# Reading a nanobody interface on BolA, one design at a time

The surface in question on BolA, a cell division protein from Pseudomonadota, runs from its first helix, through a short loop, along an exposed strand and over to a helix near the C-terminus. A nanobody covers it with two loops, CDR2 and CDR3.

Target: MSVQSTIENKLNEALKPAFLEVVNESHQHAGHAHGSTDSHFKAVIVSSAFDGVGMVARHQHVYKILAEMMNNPIHALVLKTYTAEEWQKQQG

Starting nanobody: QVQLVESGGGSVQAGGSLRLSCAASGNFSSIYNFGWFRQAPGKEREGVAALNRRYGITYYADSVKGRFTVSLDNAKNTVYLQMNSLKPEDTALYYCAAATRRGTVGVGGEPFFNYWGQGTQVTVSA

This is the structural model for those sequences.
């Protein structure tokens, strides 16, 4: 099971999101190299689990779900967290 | 473009079973998620089941968990909803939906489904 699919499975199980997209960005950063494969990820998460929850608390929750993977192998994880309402307002 | 055609609806007594089919045509390679939704008279449409094509991950509404099973036949580009132990409260118009956006879409992700079938009626009598 890949690192990306493991992240996806853990987040889907814990947060049951309306939408989840996980992107491996290990090769897309400025300077073109970030060391090893499977080191840098971005996650877009739309979930009712974030209703009434502040941004710091949302991110702490996600990091807790993925705790065993942080620093082995995940070096960097960019989070974009939304409620359904927030997502719709961003779309316009 | 993607087109979805549902079939398999009908009338059944409580405790019975039905299998819904949804044949997908058009740009099949663009479909990342399938969903089944239902709308009973006077109620809002609700997600029943969803399936991620890439990983085969399935999601179910709590009200149907353990009774309904969503599955995909990639060779036929057809998604199924097996409905067992049917109850009168399952009576609704059932819609098949597809999402062509990358990512995983769960049963609460109705806005992320951009293609919809016409629906097939399921009626469960007491």
């Amino acid at each position: 099971m890949s690192v990306q699919s493991t992240i996806e499975n853990k987040l889907n199980e814990a947060l049951k999101p309306a939408f989840l997209e996980v992107v491996n960005e290990s090769h897309q950063h400025a300077g073109h190299a970030h060391g090893s494969t499977d080191s840098h990820f971005k996650a877009v998460i739309v979930s009712s689990a974030f209703d009434g929850v502040g941004m710091v608390a949302r991110h702490q929750h996600v990091y807790k779900i993925l705790a065993e993977m942080m620093n082995n192998p995940i070096h960097a994880l960019v989070l974009k967290t939304y409620t359904a309402e927030e997502w719709q307002k961003q779309q316009g | 473009q993607v087109q979805l055609v549902e079939s398999g609806g009908g009338s059944v007594q409580a405790g019975g079973s039905l299998r819904l089919s949804c044949a997908a045509s058009g740009n099949f390679s663009s479909i990342y998620n399938f969903g089944w939704f239902r709308q009973a008279p006077g109620k809002e449409r609700e997600g029943v089941a969803a399936l991620n094509r890439r990983y085969g991950i399935t999601y179910y509404a709590d009200s149907v968990k353990g009774r309904f099973t969503v599955s995909l036949d990639n060779a036929k580009n057809t998604v199924y909803l097996q409905m067992n132990s049917l109850k009168p409260e399952d009576t609704a118009l059932y819609y098949c939906a597809a999402a062509t956006r990358r990512g995983t879409v769960g049963v609460g992700g109705e806005p992320f489904f951009n293609y919809w079938g016409q629906g097939t009626q399921v009626t469960v009598s007491a």

Every structure and binding effect here is predicted by computer, not measured. Residues are numbered sequentially along each chain, not by an antibody scheme.

At the outset, the binder's CDR2 rests against the first helix, with Y55 on the target's S5 and E8 and Y59 on N12. CDR3 makes backbone hydrogen bonds to the target's A18 and L20 and packs against F19 and W87. Each design is built on, and compared with, the best so far, which we call the reference.

## 1. R101I

Introducing R101I into the binder sharply decreases its predicted affinity. In CDR3, R101 lies against the target's aromatic F19 and W87, whereas the isoleucine variant has no reliable docking position. Arginine is long and flexible, and a short side chain that branches near the backbone may fit those rings poorly. The starting design remains the reference.

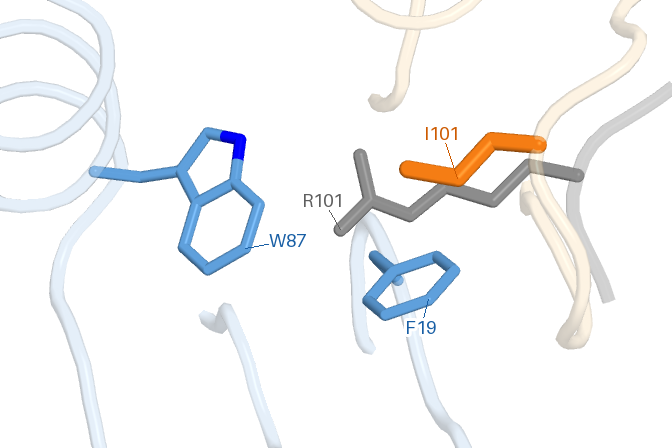
R101I beside the target's F19 and W87, with the old side chain gray, the new one orange and target residues blue. In every panel, a dashed line is a polar contact in that particular model; the text goes by what most predictions agree on, which may be fewer bonds.

## 2. R101L + T104I + G106Y + P111F

With R101L + T104I + G106Y + P111F, predicted affinity improves over the reference. All four sit in CDR3. L101 keeps the contact with the target's F19 but gives up W87, and I104 preserves the backbone hydrogen bond to L20. Y106 retains its backbone bond to A18 and adds a ring that spreads across N12, P17, A18, F19 and L20. F111 reaches Q88, where proline had no steady partner.

Elsewhere, the binder's F112 picks up the target's A18, while Y59 lets go of N12. Broader nonpolar packing is a plausible explanation, though this design cannot apportion the credit. All four substitutions enter the new reference.

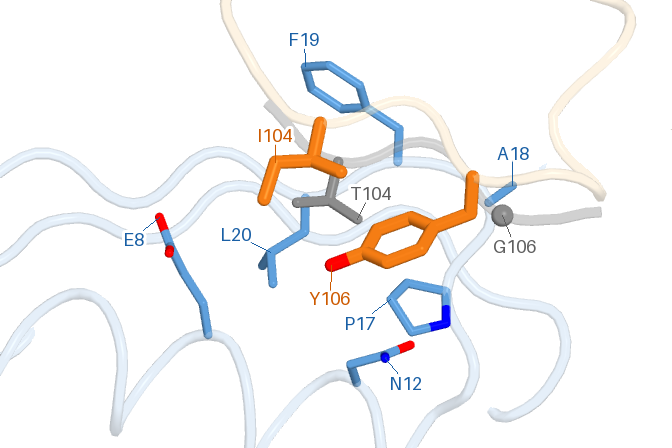
G106Y and T104I among the target's E8, N12, P17, A18, F19 and L20.

## 3. I104D

The I104D variant is predicted to engage the target far less strongly than the reference does. The binder's I104 pairs with the target's L20 through the backbone, which aspartate could in principle do too, yet no dependable complex emerges. A negative charge near the target's E8 may be the trouble. Isoleucine stays.

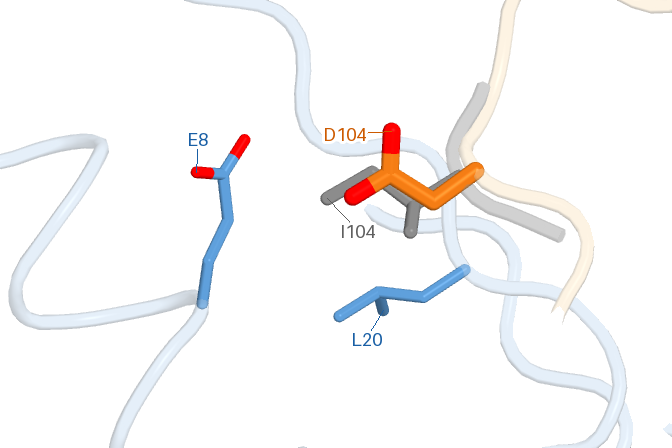
I104D with the target's E8 and L20.

## 4. I57K

Modelled binding with I57K improves. In CDR2, I57 has no lasting contact with the target. Lysine forms a salt bridge with E8 and a hydrogen bond to N9, both on the first helix. Its length and positive tip appear to suit this polar surface, and K57 joins the reference.

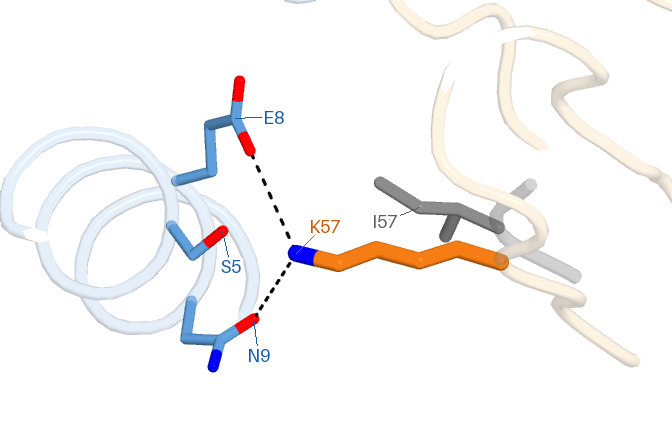
I57K alongside the target's S5, E8 and N9.

## 5. Y55F + L101F + R102L + F112K

Y55F + L101F + R102L + F112K is expected to weaken binding greatly, and the variant finds no trustworthy pose. In the reference, Y55 hydrogen-bonds to the target's Q4, L101 rests on F19, R102 grazes E21, and F112 covers A18, F19, V46 and W87. Putting lysine on that nonpolar patch looks costly, but the lost Y55 hydroxyl or either other change could contribute. None is kept.

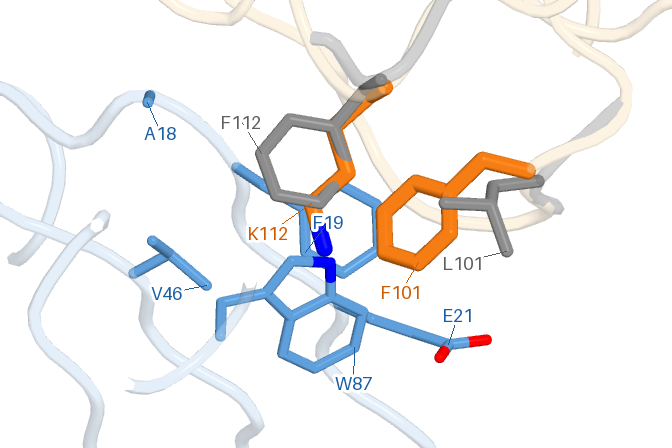
F112K and L101F laid onto the earlier design's pose, with the target's A18, F19, E21, V46 and W87.

## 6. N114D

Our model estimates that N114D leaves binding about the same. Neither asparagine nor aspartate at this CDR3 position holds a steady contact with the target, so the added charge probably has little to act on. The reference keeps N114.

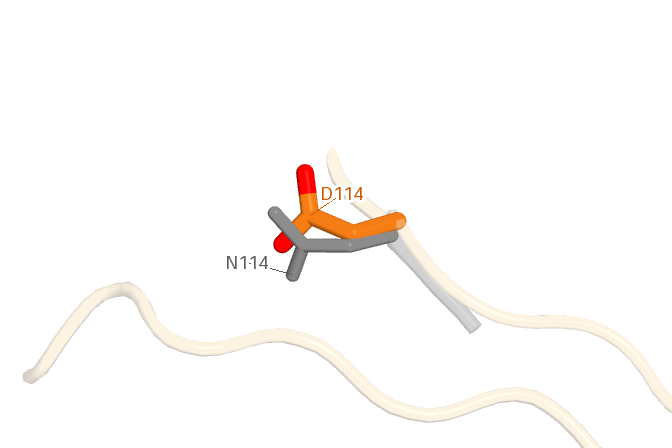
N114D, with no target residue close enough to be drawn.

## 7. Y106K

Introducing Y106K greatly lowers the binder's computed affinity. Tyrosine lies across the target's N12 and the stretch from P17 to L20, while the lysine variant cannot be placed with confidence. A thin, charged chain is presumably a poor replacement for a flat ring on this largely nonpolar surface. Y106 is retained.

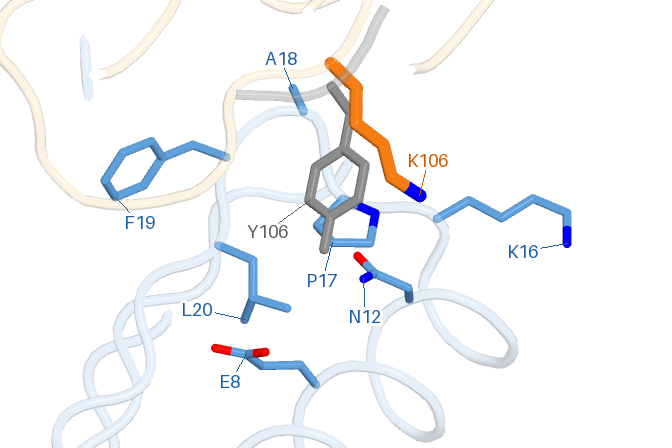
Y106K with the target's E8, N12, K16, P17, A18, F19 and L20.

## 8. K57G + L101S + G109D + F112R

For K57G + L101S + G109D + F112R, predicted affinity falls far below the reference. No convincing complex forms. The substitutions remove the lysine that reaches the target's E8 and N9, shrink the leucine on F19, put an acid where glycine brushes A18, and bring a charge to the patch around W87. Any of these could hurt, and the set is dropped.

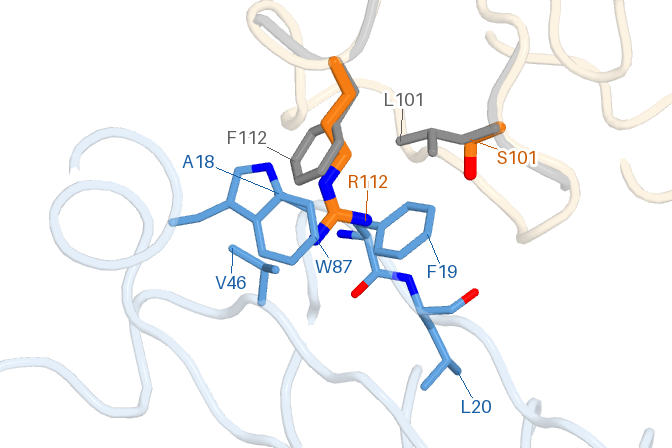
F112R and L101S laid onto the earlier design's pose, with the target's A18, F19, L20, V46 and W87.

## 9. F112L

The F112L variant engages the target more strongly than the reference in the model. Leucine keeps phenylalanine's contacts with the target's A18, F19 and W87, but not V46. Its CDR3 neighbors make up the difference: L101 now reaches W87, and F111 gains A18 and V46. A smaller hydrophobic residue seems to let the whole cluster settle more snugly. L112 is carried forward.

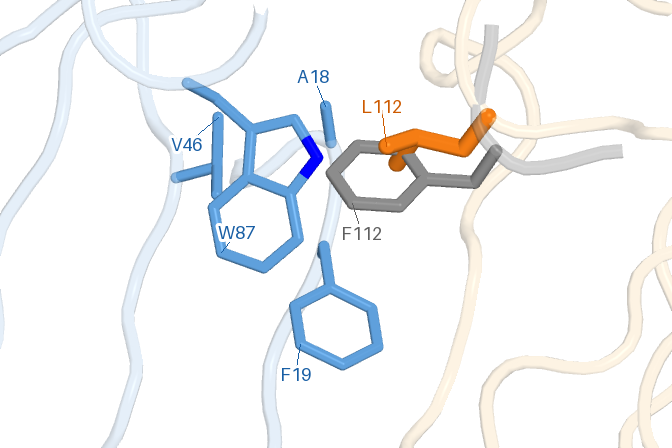
F112L against the target's A18, F19, V46 and W87.

## 10. Y106R

Predicted binding with Y106R worsens sharply. Arginine keeps the backbone bond to the target's A18, packs on P17 and adds a hydrogen bond to the backbone of N12. However, it loses tyrosine's packing on N12, A18, F19 and L20, and the new polar contact apparently cannot repay that. The reference is unchanged.

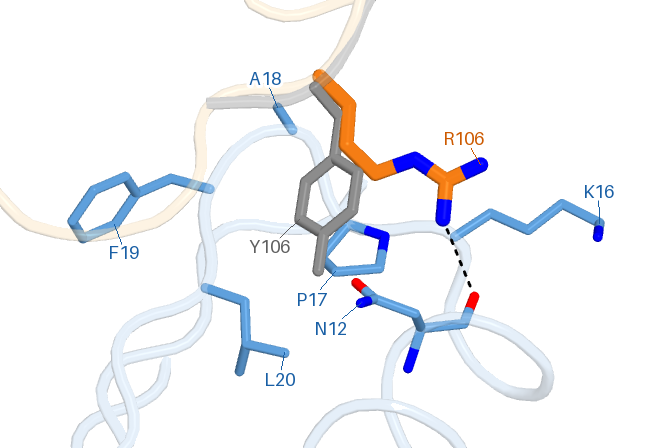
Y106R near the target's N12, K16, P17, A18, F19 and L20.

## 11. F111P

F111P is expected to weaken binding by a wide margin. By now the binder's F111 spans the target's A18, V46, A84 and Q88, linking the strands to the C-terminal helix. Proline, the starting residue, only skims Q88. This reversion isolates one substitution from design 2 and suggests that the ring's reach matters, so F111 stays.

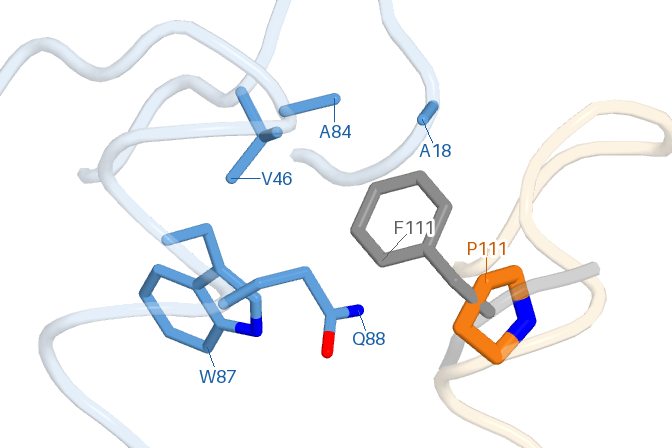
F111P facing the target's A18, V46, A84, W87 and Q88.

## 12. I104A + V105N + Y106T + F111W

Our model estimates that I104A + V105N + Y106T + F111W severely diminishes binding. The variant has no well-defined pose. It trims the binder's 104 and 106, which pair with the target's L20 and A18, makes the valine on F19 polar, and enlarges the ring near V46 and A84. With so much changed, we cannot say whether tryptophan alone would fit at 111. All four are discarded.

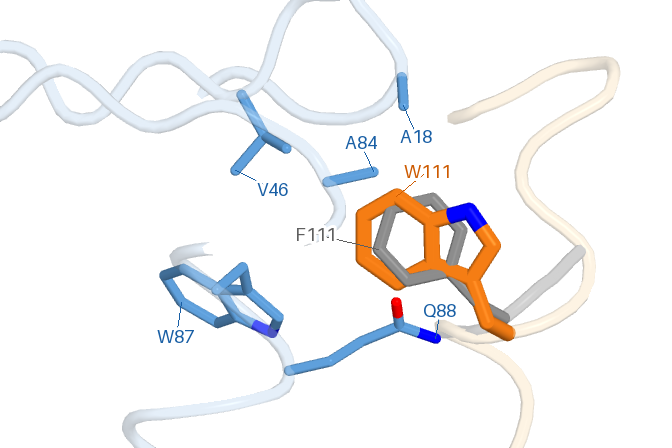
F111W laid onto the earlier design's pose, with the target's A18, V46, A84, W87 and Q88.

## 13. Y106Q

Introducing Y106Q cuts predicted affinity steeply. Glutamine hydrogen-bonds to the target's N12, packs on P17 and A18, and preserves the backbone bond, but it misses F19 and L20. Since glutamine is neutral, charge alone is unlikely to explain the lysine and arginine results. The common loss is tyrosine's broad ring, which the reference keeps.

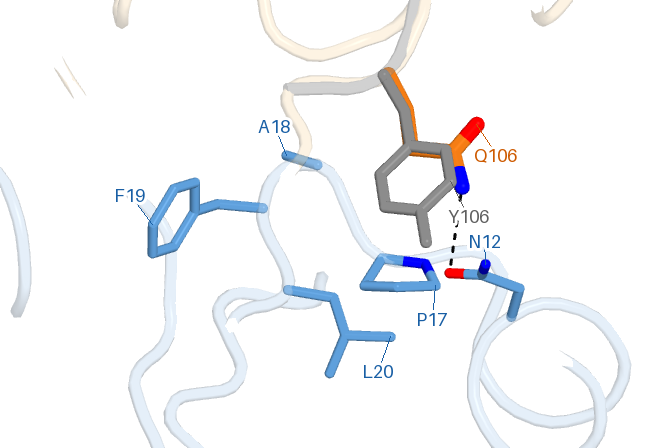
Y106Q with the target's N12, P17, A18, F19 and L20.

## 14. Y106G

With Y106G, computed affinity drops far below the reference. Restoring the starting glycine leaves only the backbone bond to the target's A18 at this position. In CDR2, K57 regains a hydrogen bond to N9 and Y59 returns to N12, but in CDR3, L101 loses W87 and F111 loses V46. The tyrosine may therefore steady its neighbors as well as pack directly, and it stays.

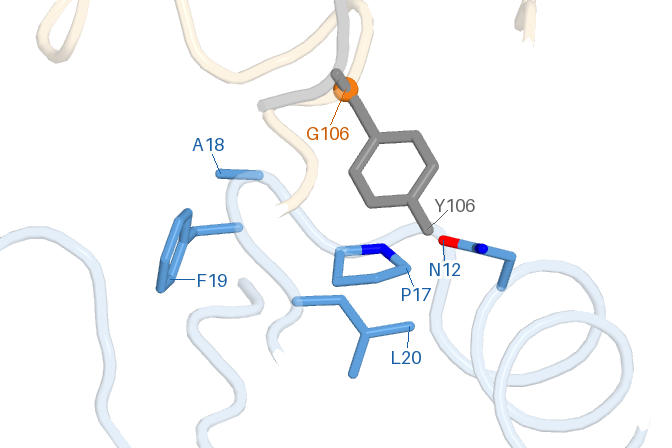
Y106G beside the target's N12, P17, A18, F19 and L20.

## 15. Y59R + L101M + G108D + L112T

The Y59R + L101M + G108D + L112T variant is predicted to engage the target much less strongly than the reference. Its placement is uncertain. The binder's Y59 and G108 only lightly touch the target's N12 and A18, whereas L101 and L112 both press on F19 and W87. Disturbing that leucine pair is one likely cause, and an acid beside A18 is another. Nothing is carried forward.

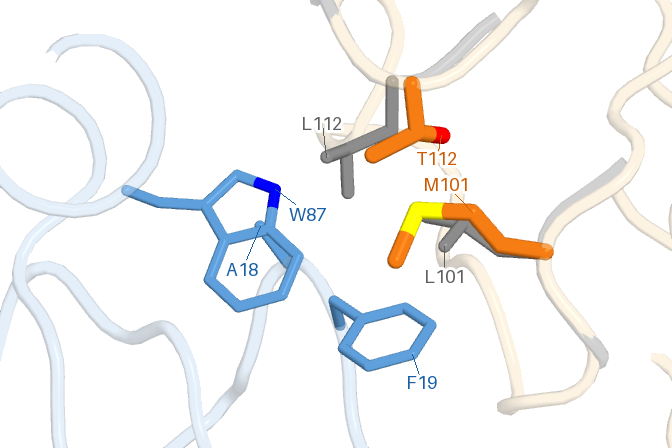
L101M and L112T with the target's A18, F19 and W87.

## 16. Y55R

Binding with Y55R improves in the model. In the current reference, this CDR2 tyrosine makes only glancing contact with the target's Q4, E8 and V22. Arginine packs on Q4, hydrogen-bonds to S5 and forms a salt bridge with E8. As at position 57, a long, positive side chain seems well matched to the first helix. R55 becomes part of the reference.

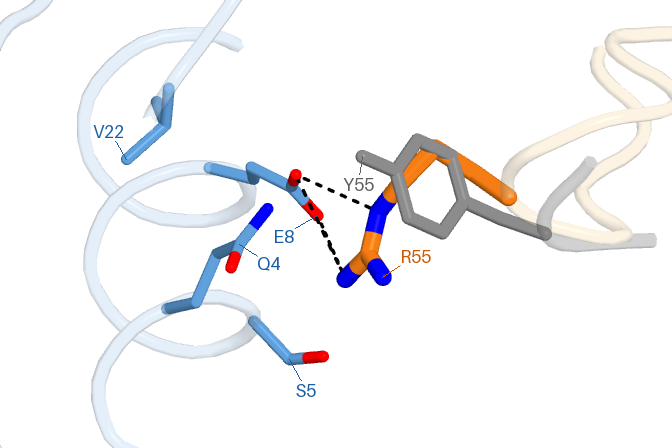
Y55R next to the target's Q4, S5, E8 and V22.

## 17. R54Y

R54Y is expected to leave binding roughly as is. The binder's R54 only brushes the target's E21, and tyrosine finds no regular partner. Despite their opposite charges, R54 and E21 seem to contribute little as a pair. With no clear gain, R54 remains.

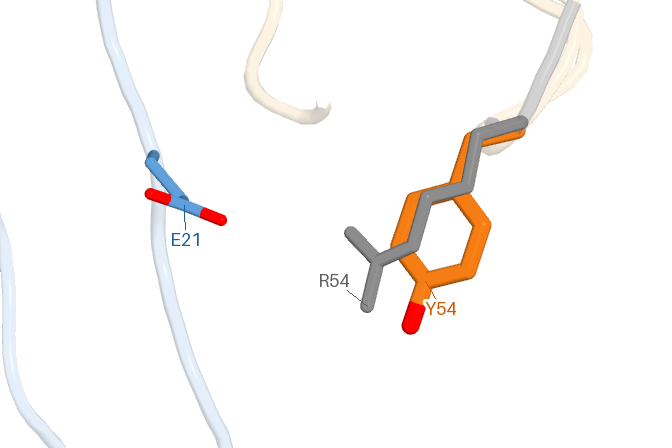
R54Y and the target's E21.

## 18. Y106G

Our model estimates that Y106G, now alongside R55, diminishes binding. Again the backbone bond to the target's A18 survives while the ring's packing disappears. The binder's K57 gains a hydrogen bond to N9 and Y59 packs on N12, but R55 loses its bond to S5, and K65 comes close to the target's like-charged K16. The penalty is smaller than in design 14, though the contacts do not clearly show why. Y106 stays.

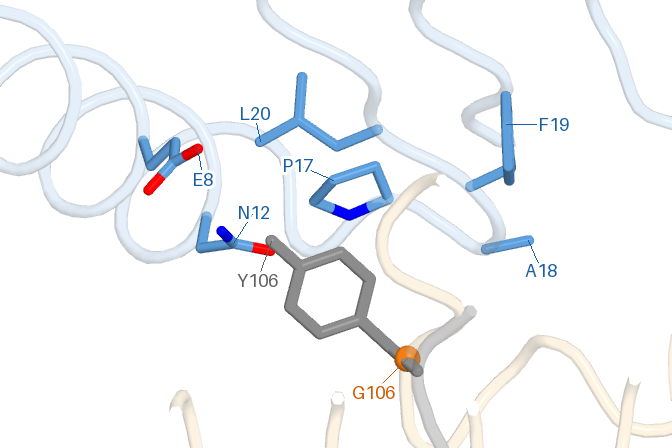
Y106G with the target's E8, N12, P17, A18, F19 and L20.

## 19. L112R

Introducing L112R causes a large drop in predicted affinity. Arginine still packs on the target's F19 and W87 but loses A18, while the binder's I104 gains contact with E8. Those modest shifts hardly account for the drop, so the cost may lie in placing a charge within a hydrophobic cluster. L112 is retained.

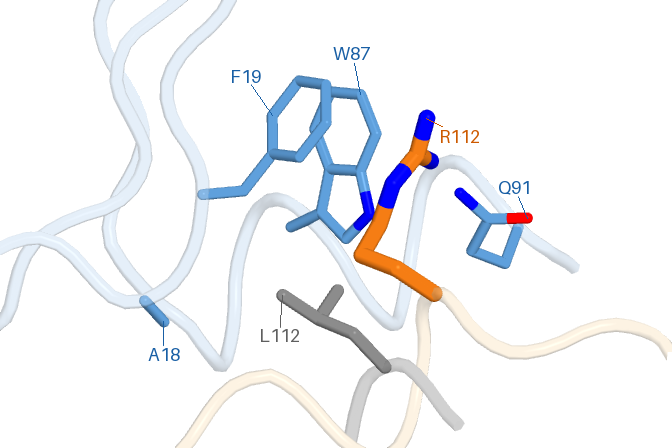
L112R among the target's A18, F19, W87 and Q91.

## What BolA asks of a binder

The best design overall is design 16, which carries Y55R + I57K + R101L + T104I + G106Y + P111F + F112L. It is predicted to bind far better than the starting nanobody, with a confidently modelled interface.

Final nanobody: QVQLVESGGGSVQAGGSLRLSCAASGNFSSIYNFGWFRQAPGKEREGVAALNRRRGKTYYADSVKGRFTVSLDNAKNTVYLQMNSLKPEDTALYYCAAATLRGIVYVGGEFLFNYWGQGTQVTVSA

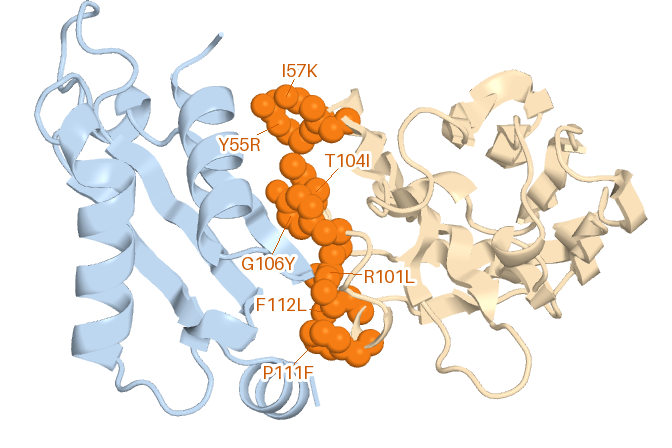
The whole final complex, with the target pale blue, the binder pale orange and side chains that differ from the start as orange spheres.

The predictions favor a mostly hydrophobic CDR3 anchored by backbone hydrogen bonds, from the binder's 104 to the target's L20 and from 106 to A18. At 106 they favor tyrosine, whose ring covers N12 and P17 through L20. At 111 they favor phenylalanine, reaching toward A84 and Q88. Around the target's F19 and W87, leucine beats phenylalanine at 112, with L101 and V105 completing the packing, although the benefit of leucine at 101 is never isolated.

In CDR2, the predictions favor long, positive side chains facing the first helix and its E8. R55 holds that salt bridge in the final complex. K57 improves predicted binding when introduced, but its contacts are less persistent. Positions 54 and 114 tolerate the substitutions tried, without gain.

The changes to avoid are isoleucine at 101, an acid at 104, a flexible polar chain or glycine at 106, proline at 111 and a positive charge at 112. In these models, charge pays off against the polar helix, while the surface around A18, F19 and W87 rewards well-fitted nonpolar side chains.